Student: The target is a bacterial acylphosphatase: MAQQRILVSGRVQGVGYRDWVVRTAQRGGLTGWVRNLRDGRVEILAAGEDTALGLFVEACREGPPMARVEHVDSEAVPEDKAHKGFTKRFTA

The starting minibinder is: SRQERRALRKGKREARKAVRTGLDDPFERALVEAVLSIKDAKVLIRVLKRLLAEVKKLIKEAKKKKDRKALKVLRDFKNDIKELLALARAR

A model of the two together, with the target as the first chain:
Amino acid sequence: MAQQRILVSGRVQGVGYRDWVVRTAQRGGLTGWVRNLRDGRVEILAAGEDTALGLFVEACREGPPMARVEHVDSEAVPEDKAHKGFTKRFTA
Amino acid sequence: SRQERRALRKGKREARKAVRTGLDDPFERALVEAVLSIKDAKVLIRVLKRLLAEVKKLIKEAKKKKDRKALKVLRDFKNDIKELLALARAR
Repeated sequence: MAQQRILVSGRVQGVGYRDWVVRTAQRGGLTGWVRNLRDGRVEILAAGEDTALGLFVEACREGPPMARVEHVDSEAVPEDKAHKGFTKRFTA
Repeated sequence: SRQERRALRKGKREARKAVRTGLDDPFERALVEAVLSIKDAKVLIRVLKRLLAEVKKLIKEAKKKKDRKALKVLRDFKNDIKELLALARAR
């Protein structure tokens, strides 16, 4: 079990990206959350099996059809308290 | 105040647009703007309560129309406003 902090840049707000992230993470058996950042990026904290996380990070490079993802930065982070499911959080 | 009126007007407009579009980002942006621009916690709480009332009204309308997409977006808005109310009351 691992945890990754993922920062997504590009045209990723206002295009259904966060809803797509929630569905994709849930399908991959991941827990955590996704939120918009005020600087225009999307931030994801995702926890799960290494293989599922790797596939999820690669999927984030594509996103939903209306998104234009320019950069995905993923970093392993220490596991904190367990997350219940995968949800959207308010903008930070 | 002008800040209060502007925040309320914009929030109501963006919530109704989200019902039509299914995209929640503009409403969230309006909430962020309100939180950053309204320094007085009592004023911010009043704006958030009024926006919550509008979102609850839209939820009732969406249930009547059986509009599942609108309900999903509006329930997310309701949760966002409740989270912000808790933060504003702790200020």

Tutor: All the structures and binding effects we discuss are predicted by computation, not measured in a laboratory.

Student: The first step is R29→S in the binder, where R29 only grazes the target's Q13. What happens?

Tutor: Predicted binding is reduced, so the starting sequence remains the working design. The variant has no reliably modelled placement on the target, and so faint an original contact does little to explain why.

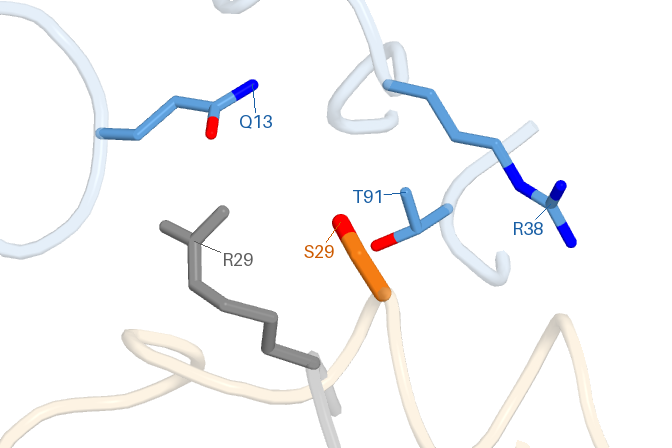
R29→S is shown with the old side chain in gray, the new one in orange and target residues Q13, R38 and T91 in blue. Here and below, any dashes link polar atoms that lie close in one sampled model; the description keeps to bonds found in a majority of the models.

Student: What about L36→D? The leucine just brushes the target's R38.

Tutor: This is a better predicted binder and becomes the working design. D36 forms a salt bridge with R38, and that charge pairing probably explains the gain. Elsewhere, binder D76 settles against target K88, while binder D25 loses its hydrogen bond to target N36 and binder V32 loses contact with R38.

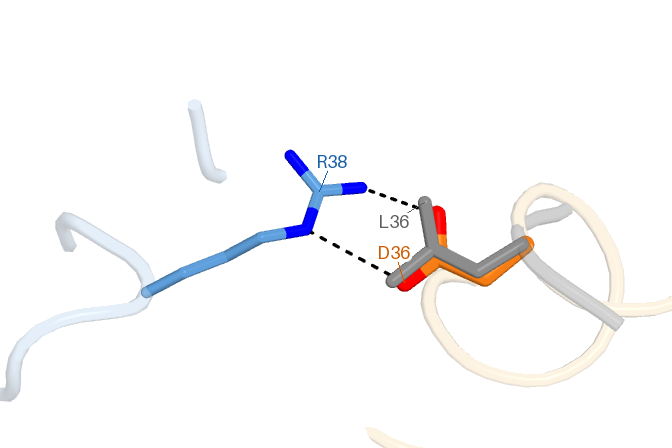
L36→D is shown with the target's R38.

Student: Next is V32→P. The valine rests against the target's F90 and T91.

Tutor: The substitution is predicted to weaken binding greatly, and we keep valine. No trustworthy complex emerges. Position 32 lies in the binder's second helix, and proline, which lacks a backbone amide hydrogen, probably distorts that helix where it meets the target.

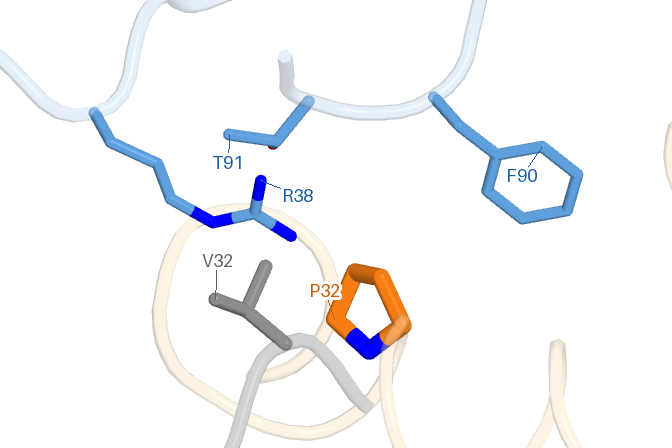
V32→P appears beside target residues R38, F90 and T91.

Student: How does F77→N fare? F77 is in the binder's fourth helix and has no lasting contact with the target.

Tutor: Predicted binding is greatly improved, and N77 joins the working design. The asparagine makes no steady contact either, but binder D25 regains its hydrogen bond to target N36, binder V32 meets target R38 again, and binder K72 is no longer near the like charge of target K88. The effect may be indirect, through how the helices sit together.

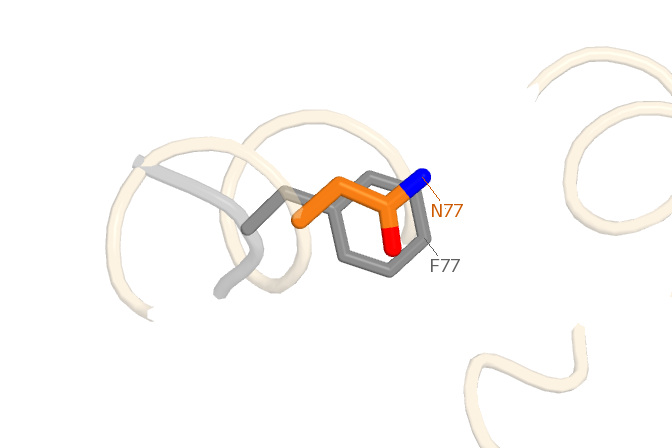
F77→N is shown with no target residue near enough to draw.

Student: And E28→V? This second-helix glutamate forms a salt bridge with the target's R18, lies against its F90 and hydrogen-bonds to its T91.

Tutor: That variant is expected to be a much weaker binder. Valine scarcely reaches those residues, and the D25 and V32 contacts that the binder just regained disappear. It is probably too short, and it offers neither a charge nor a side-chain hydrogen bond.

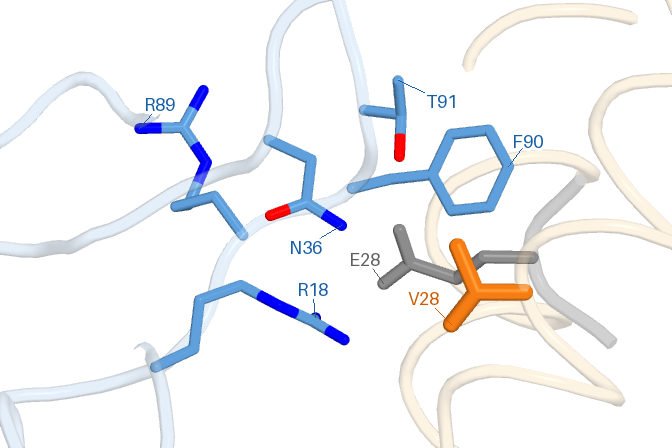
E28→V is drawn among target residues including R18, F90 and T91.

Student: What if the same glutamate, with the same partners, undergoes E28→H?

Tutor: Predicted binding is sharply reduced, so E28 stays. Histidine touches the target's R18 and F90 and still hydrogen-bonds to T91, but the salt bridge is gone. Binder D25 also loses its hydrogen bonds to target N36 and the G14 backbone. Together, the two substitutions suggest that position 28 needs a negative charge facing R18.

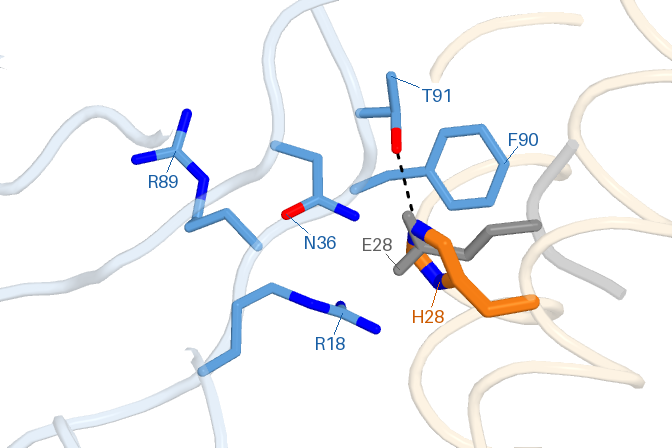
E28→H is drawn among target residues including R18, F90 and T91.

Student: The next step is E54→F, in the third helix, where the glutamate makes no regular contact with the target.

Tutor: It is predicted to be neutral and is not carried forward. Phenylalanine finds no partner either, presumably because this position lies away from the interface.

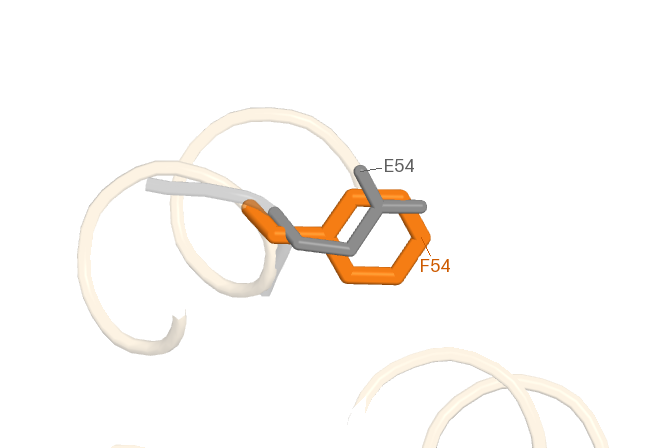
E54→F is shown without any target residue in range.

Student: What does L31→N do? The leucine, in the second helix, leans on the target's F90.

Tutor: It gives a far poorer predicted binder, and leucine is retained. The variant cannot be placed on the target with confidence. A polar amide is likely a poor substitute for a hydrophobic side chain against an aromatic ring.

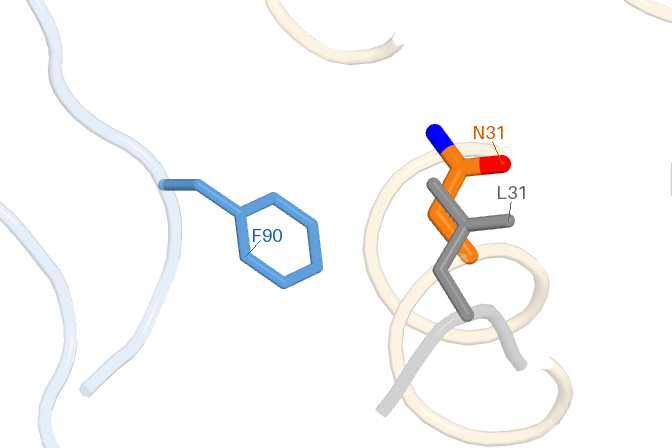
L31→N appears next to the target's F90.

Student: Binder L84 also touches the target's F90, from the fourth helix. What about L84→E?

Tutor: That is predicted to be strongly deleterious, so L84 stays. Glutamate still lies against F90, and binder E28 even adds contact with target T91, so the contacts alone don't explain the result. A plausible cause is the cost of partly burying a charge beside the ring.

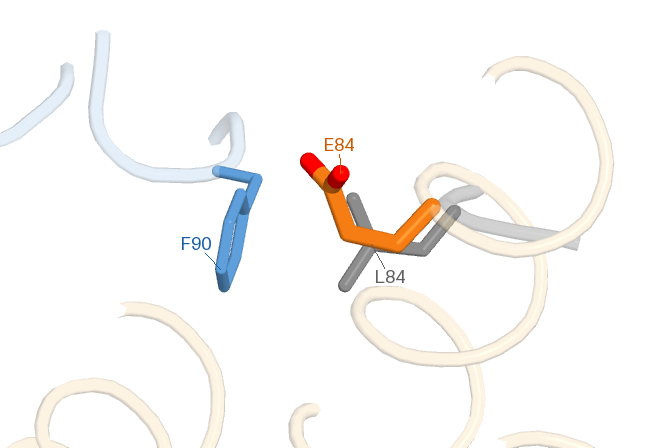
L84→E is shown alongside the target's F90.

Student: Then comes D80→A, one turn away, where the aspartate also sits against the target's F90.

Tutor: This is predicted to strengthen binding, and the working design takes A80. Alanine keeps the F90 contact, and binder E28 gains a hydrogen bond to the backbone of target T91, although binder K72 is again near target K88. The ring probably prefers a small nonpolar neighbor here to a carboxylate.

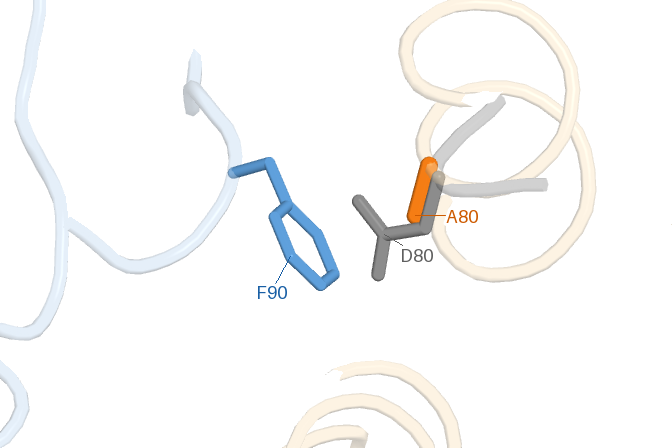
D80→A is pictured with the target's F90.

Student: How about D24→K? The aspartate, in the second helix, forms salt bridges with the target's R18 and K88.

Tutor: A much weaker binder is expected, and we keep D24. There is no convincing bound arrangement for the variant. Lysine would put a positive charge beside R18 and K88, likely turning attraction into repulsion.

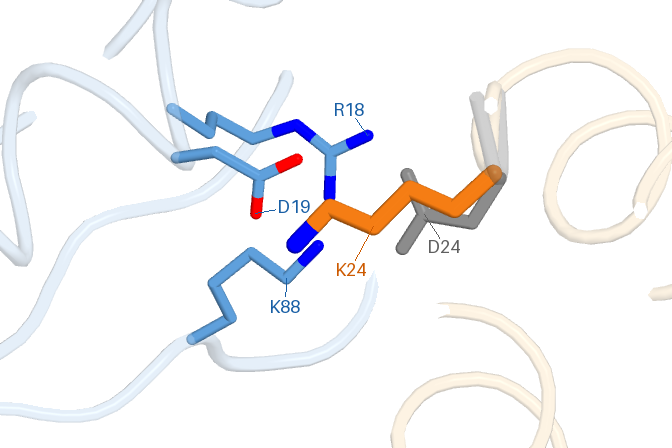
D24→K is overlaid on the earlier design's pose, with target residues R18, D19 and K88.

Student: Next is E83→S, in the fourth helix. In the working design, E83 lies against the target's F90 and hydrogen-bonds to its backbone.

Tutor: Predicted binding is greatly reduced, so serine is not adopted. The binder's placement becomes uncertain. Serine can form hydrogen bonds, but it is probably too short to make this one or to cover F90.

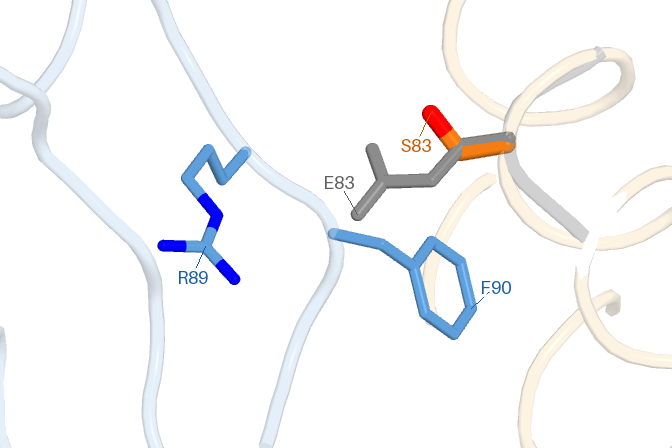
E83→S is overlaid on the earlier design's pose, with target residues R89 and F90.

Student: What happens with L23→Q? This leucine sits in a binder loop and lightly touches the target's G14, V15 and G16.

Tutor: The result is a poorer predicted binder, and L23 remains. Glutamine only skims V15 and G16. Binder D25 loses its hydrogen bond to target N36, and binder D24 comes near the like charge of target D19. The substitution may unsettle those neighboring aspartates.

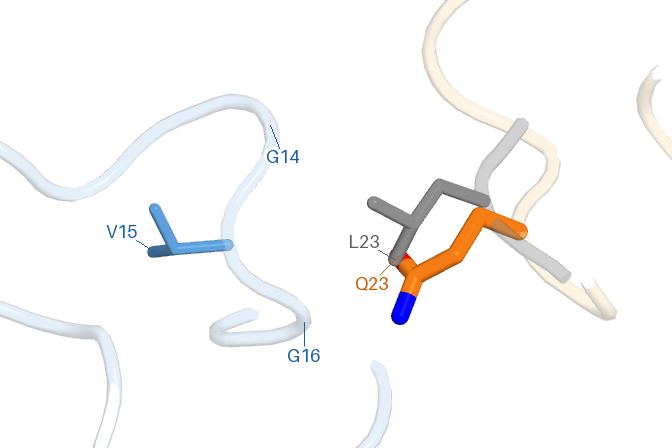
L23→Q appears with target residues G14, V15 and G16.

Student: Back at binder E83, which touches the target's F90 and bonds to its backbone, what does E83→L do?

Tutor: It is predicted to weaken binding severely and is set aside. The binder shifts on the target, leaving leucine with no stable contact. Binder D25 loses its bond to target N36, and binder D76 no longer rests against target K88. Hydrophobic bulk apparently cannot replace the glutamate's hydrogen bond.

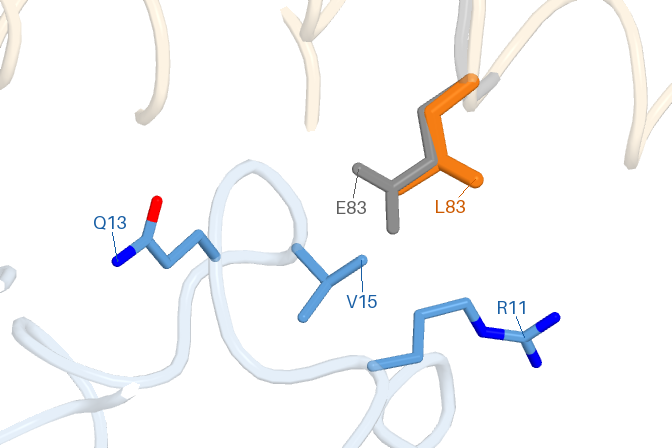
E83→L is shown with the old binder overlaid on the new pose, near target residues R11, Q13 and V15.

Student: And V32→L? The valine currently contacts the target's F90 and T91.

Tutor: Predicted binding is essentially unchanged, so valine stays. Leucine lies against target R38 and F90, while binder E28 loses its bond to the target's T91 backbone. Given the proline result, this position seems to accept some variation in hydrophobic size, provided the helix is preserved.

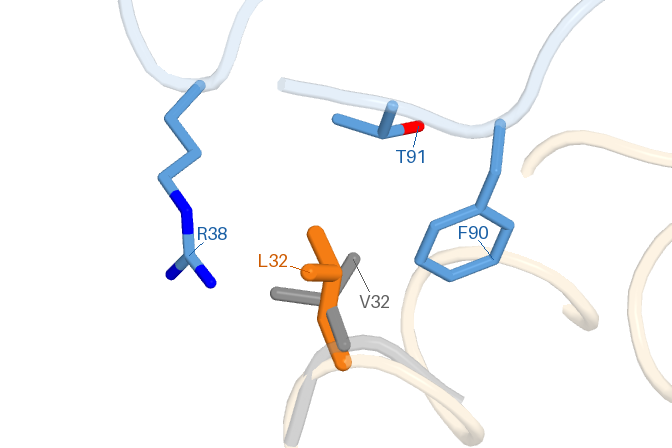
V32→L is pictured beside target residues R38, F90 and T91.

Student: What about Q3→E, in the first helix? The glutamine has no persistent target contact.

Tutor: This substitution is predicted to be neutral, and we keep Q3. Glutamate does not engage the target either, so its charge is probably too distant to matter.

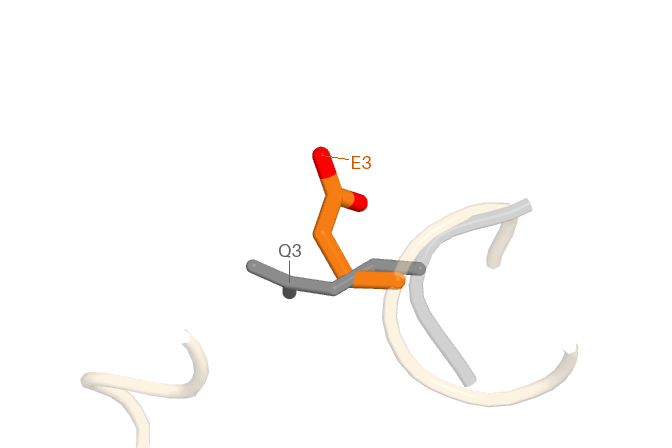
Q3→E is shown with no target residue close enough to include.

Student: Now D76→E, in the fourth helix. The aspartate rests against the target's K88 and forms a salt bridge with it, while lying near the like charge of target D19.

Tutor: It is predicted to be deleterious, so D76 is retained. Glutamate keeps the same contacts, which leaves the result largely unexplained. Elsewhere, binder E28 loses its bond to the target's T91 backbone and binder K72 moves away from K88, so the extra length may alter the fit.

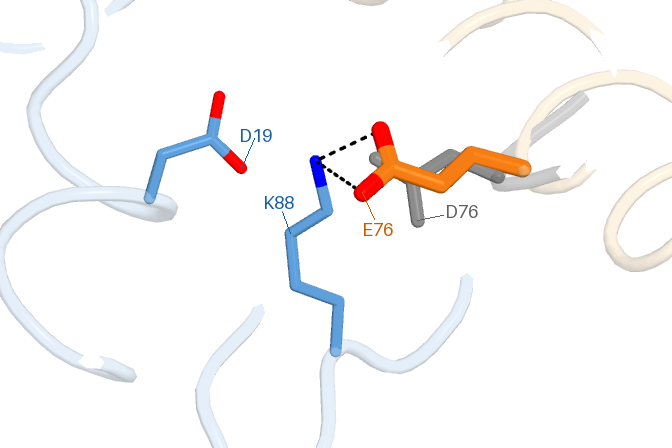
D76→E is drawn with target residues D19 and K88.

Student: How does E83→K fare, replacing the glutamate that touches the target's F90 and bonds to its backbone?

Tutor: It is expected to be a far weaker binder, and E83 stays. Lysine makes only glancing contact with target K88 and none with F90, and binder D76 no longer rests against K88. With serine and leucine also disfavored, this position seems to need both glutamate's reach and its ability to accept a hydrogen bond.

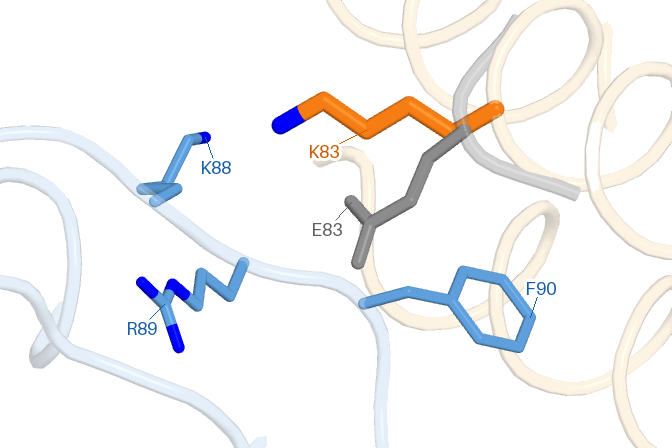
E83→K appears with target residues K88, R89 and F90.

Student: Which design is best overall?

Tutor: The one carrying L36→D + F77→N + D80→A is a far better predicted binder than the start, with a confidently modelled interface. Its sequence is: SRQERRALRKGKREARKAVRTGLDDPFERALVEAVDSIKDAKVLIRVLKRLLAEVKKLIKEAKKKKDRKALKVLRDNKNAIKELLALARAR

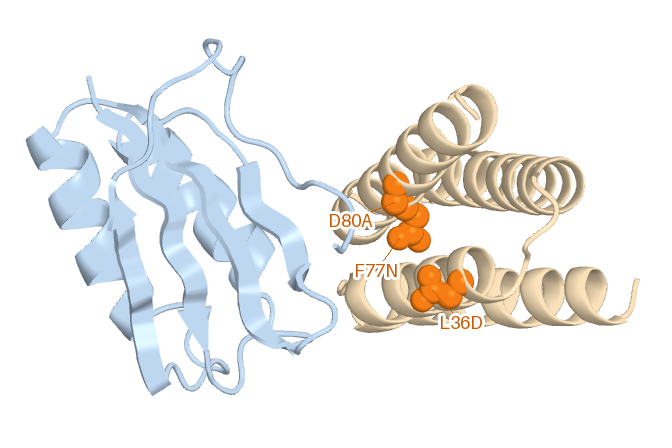
The final complex shows the target in pale blue and the binder in pale orange, with side chains that differ from the start as orange spheres.

Student: So what does this target want from a binder?

Tutor: The predictions favor acidic side chains on the binder's second and fourth helices, facing the target's basic residues. Binder D24, D25 and E28 pair with target R18, binder D24 and D76 with target K88, and binder D36 with target R38, though no step tests D25 itself. Length matters too, with aspartate favored over glutamate at 76.

Around the target's F90, they favor nonpolar side chains on the binder: leucine at 31 and 84, valine or leucine at 32, and alanine at 80. The binder glutamates that suit this region, E28 and E83, both have polar partners. Away from direct contact, asparagine is strongly favored over phenylalanine at binder position 77, for uncertain reasons.

The predictions argue against removing or reversing the binder's charges at 24, 28 and 83, placing polar groups at 31, 80 or 84, and putting proline at 32. They also favor keeping binder L23 and R29, despite how lightly those residues touch the target.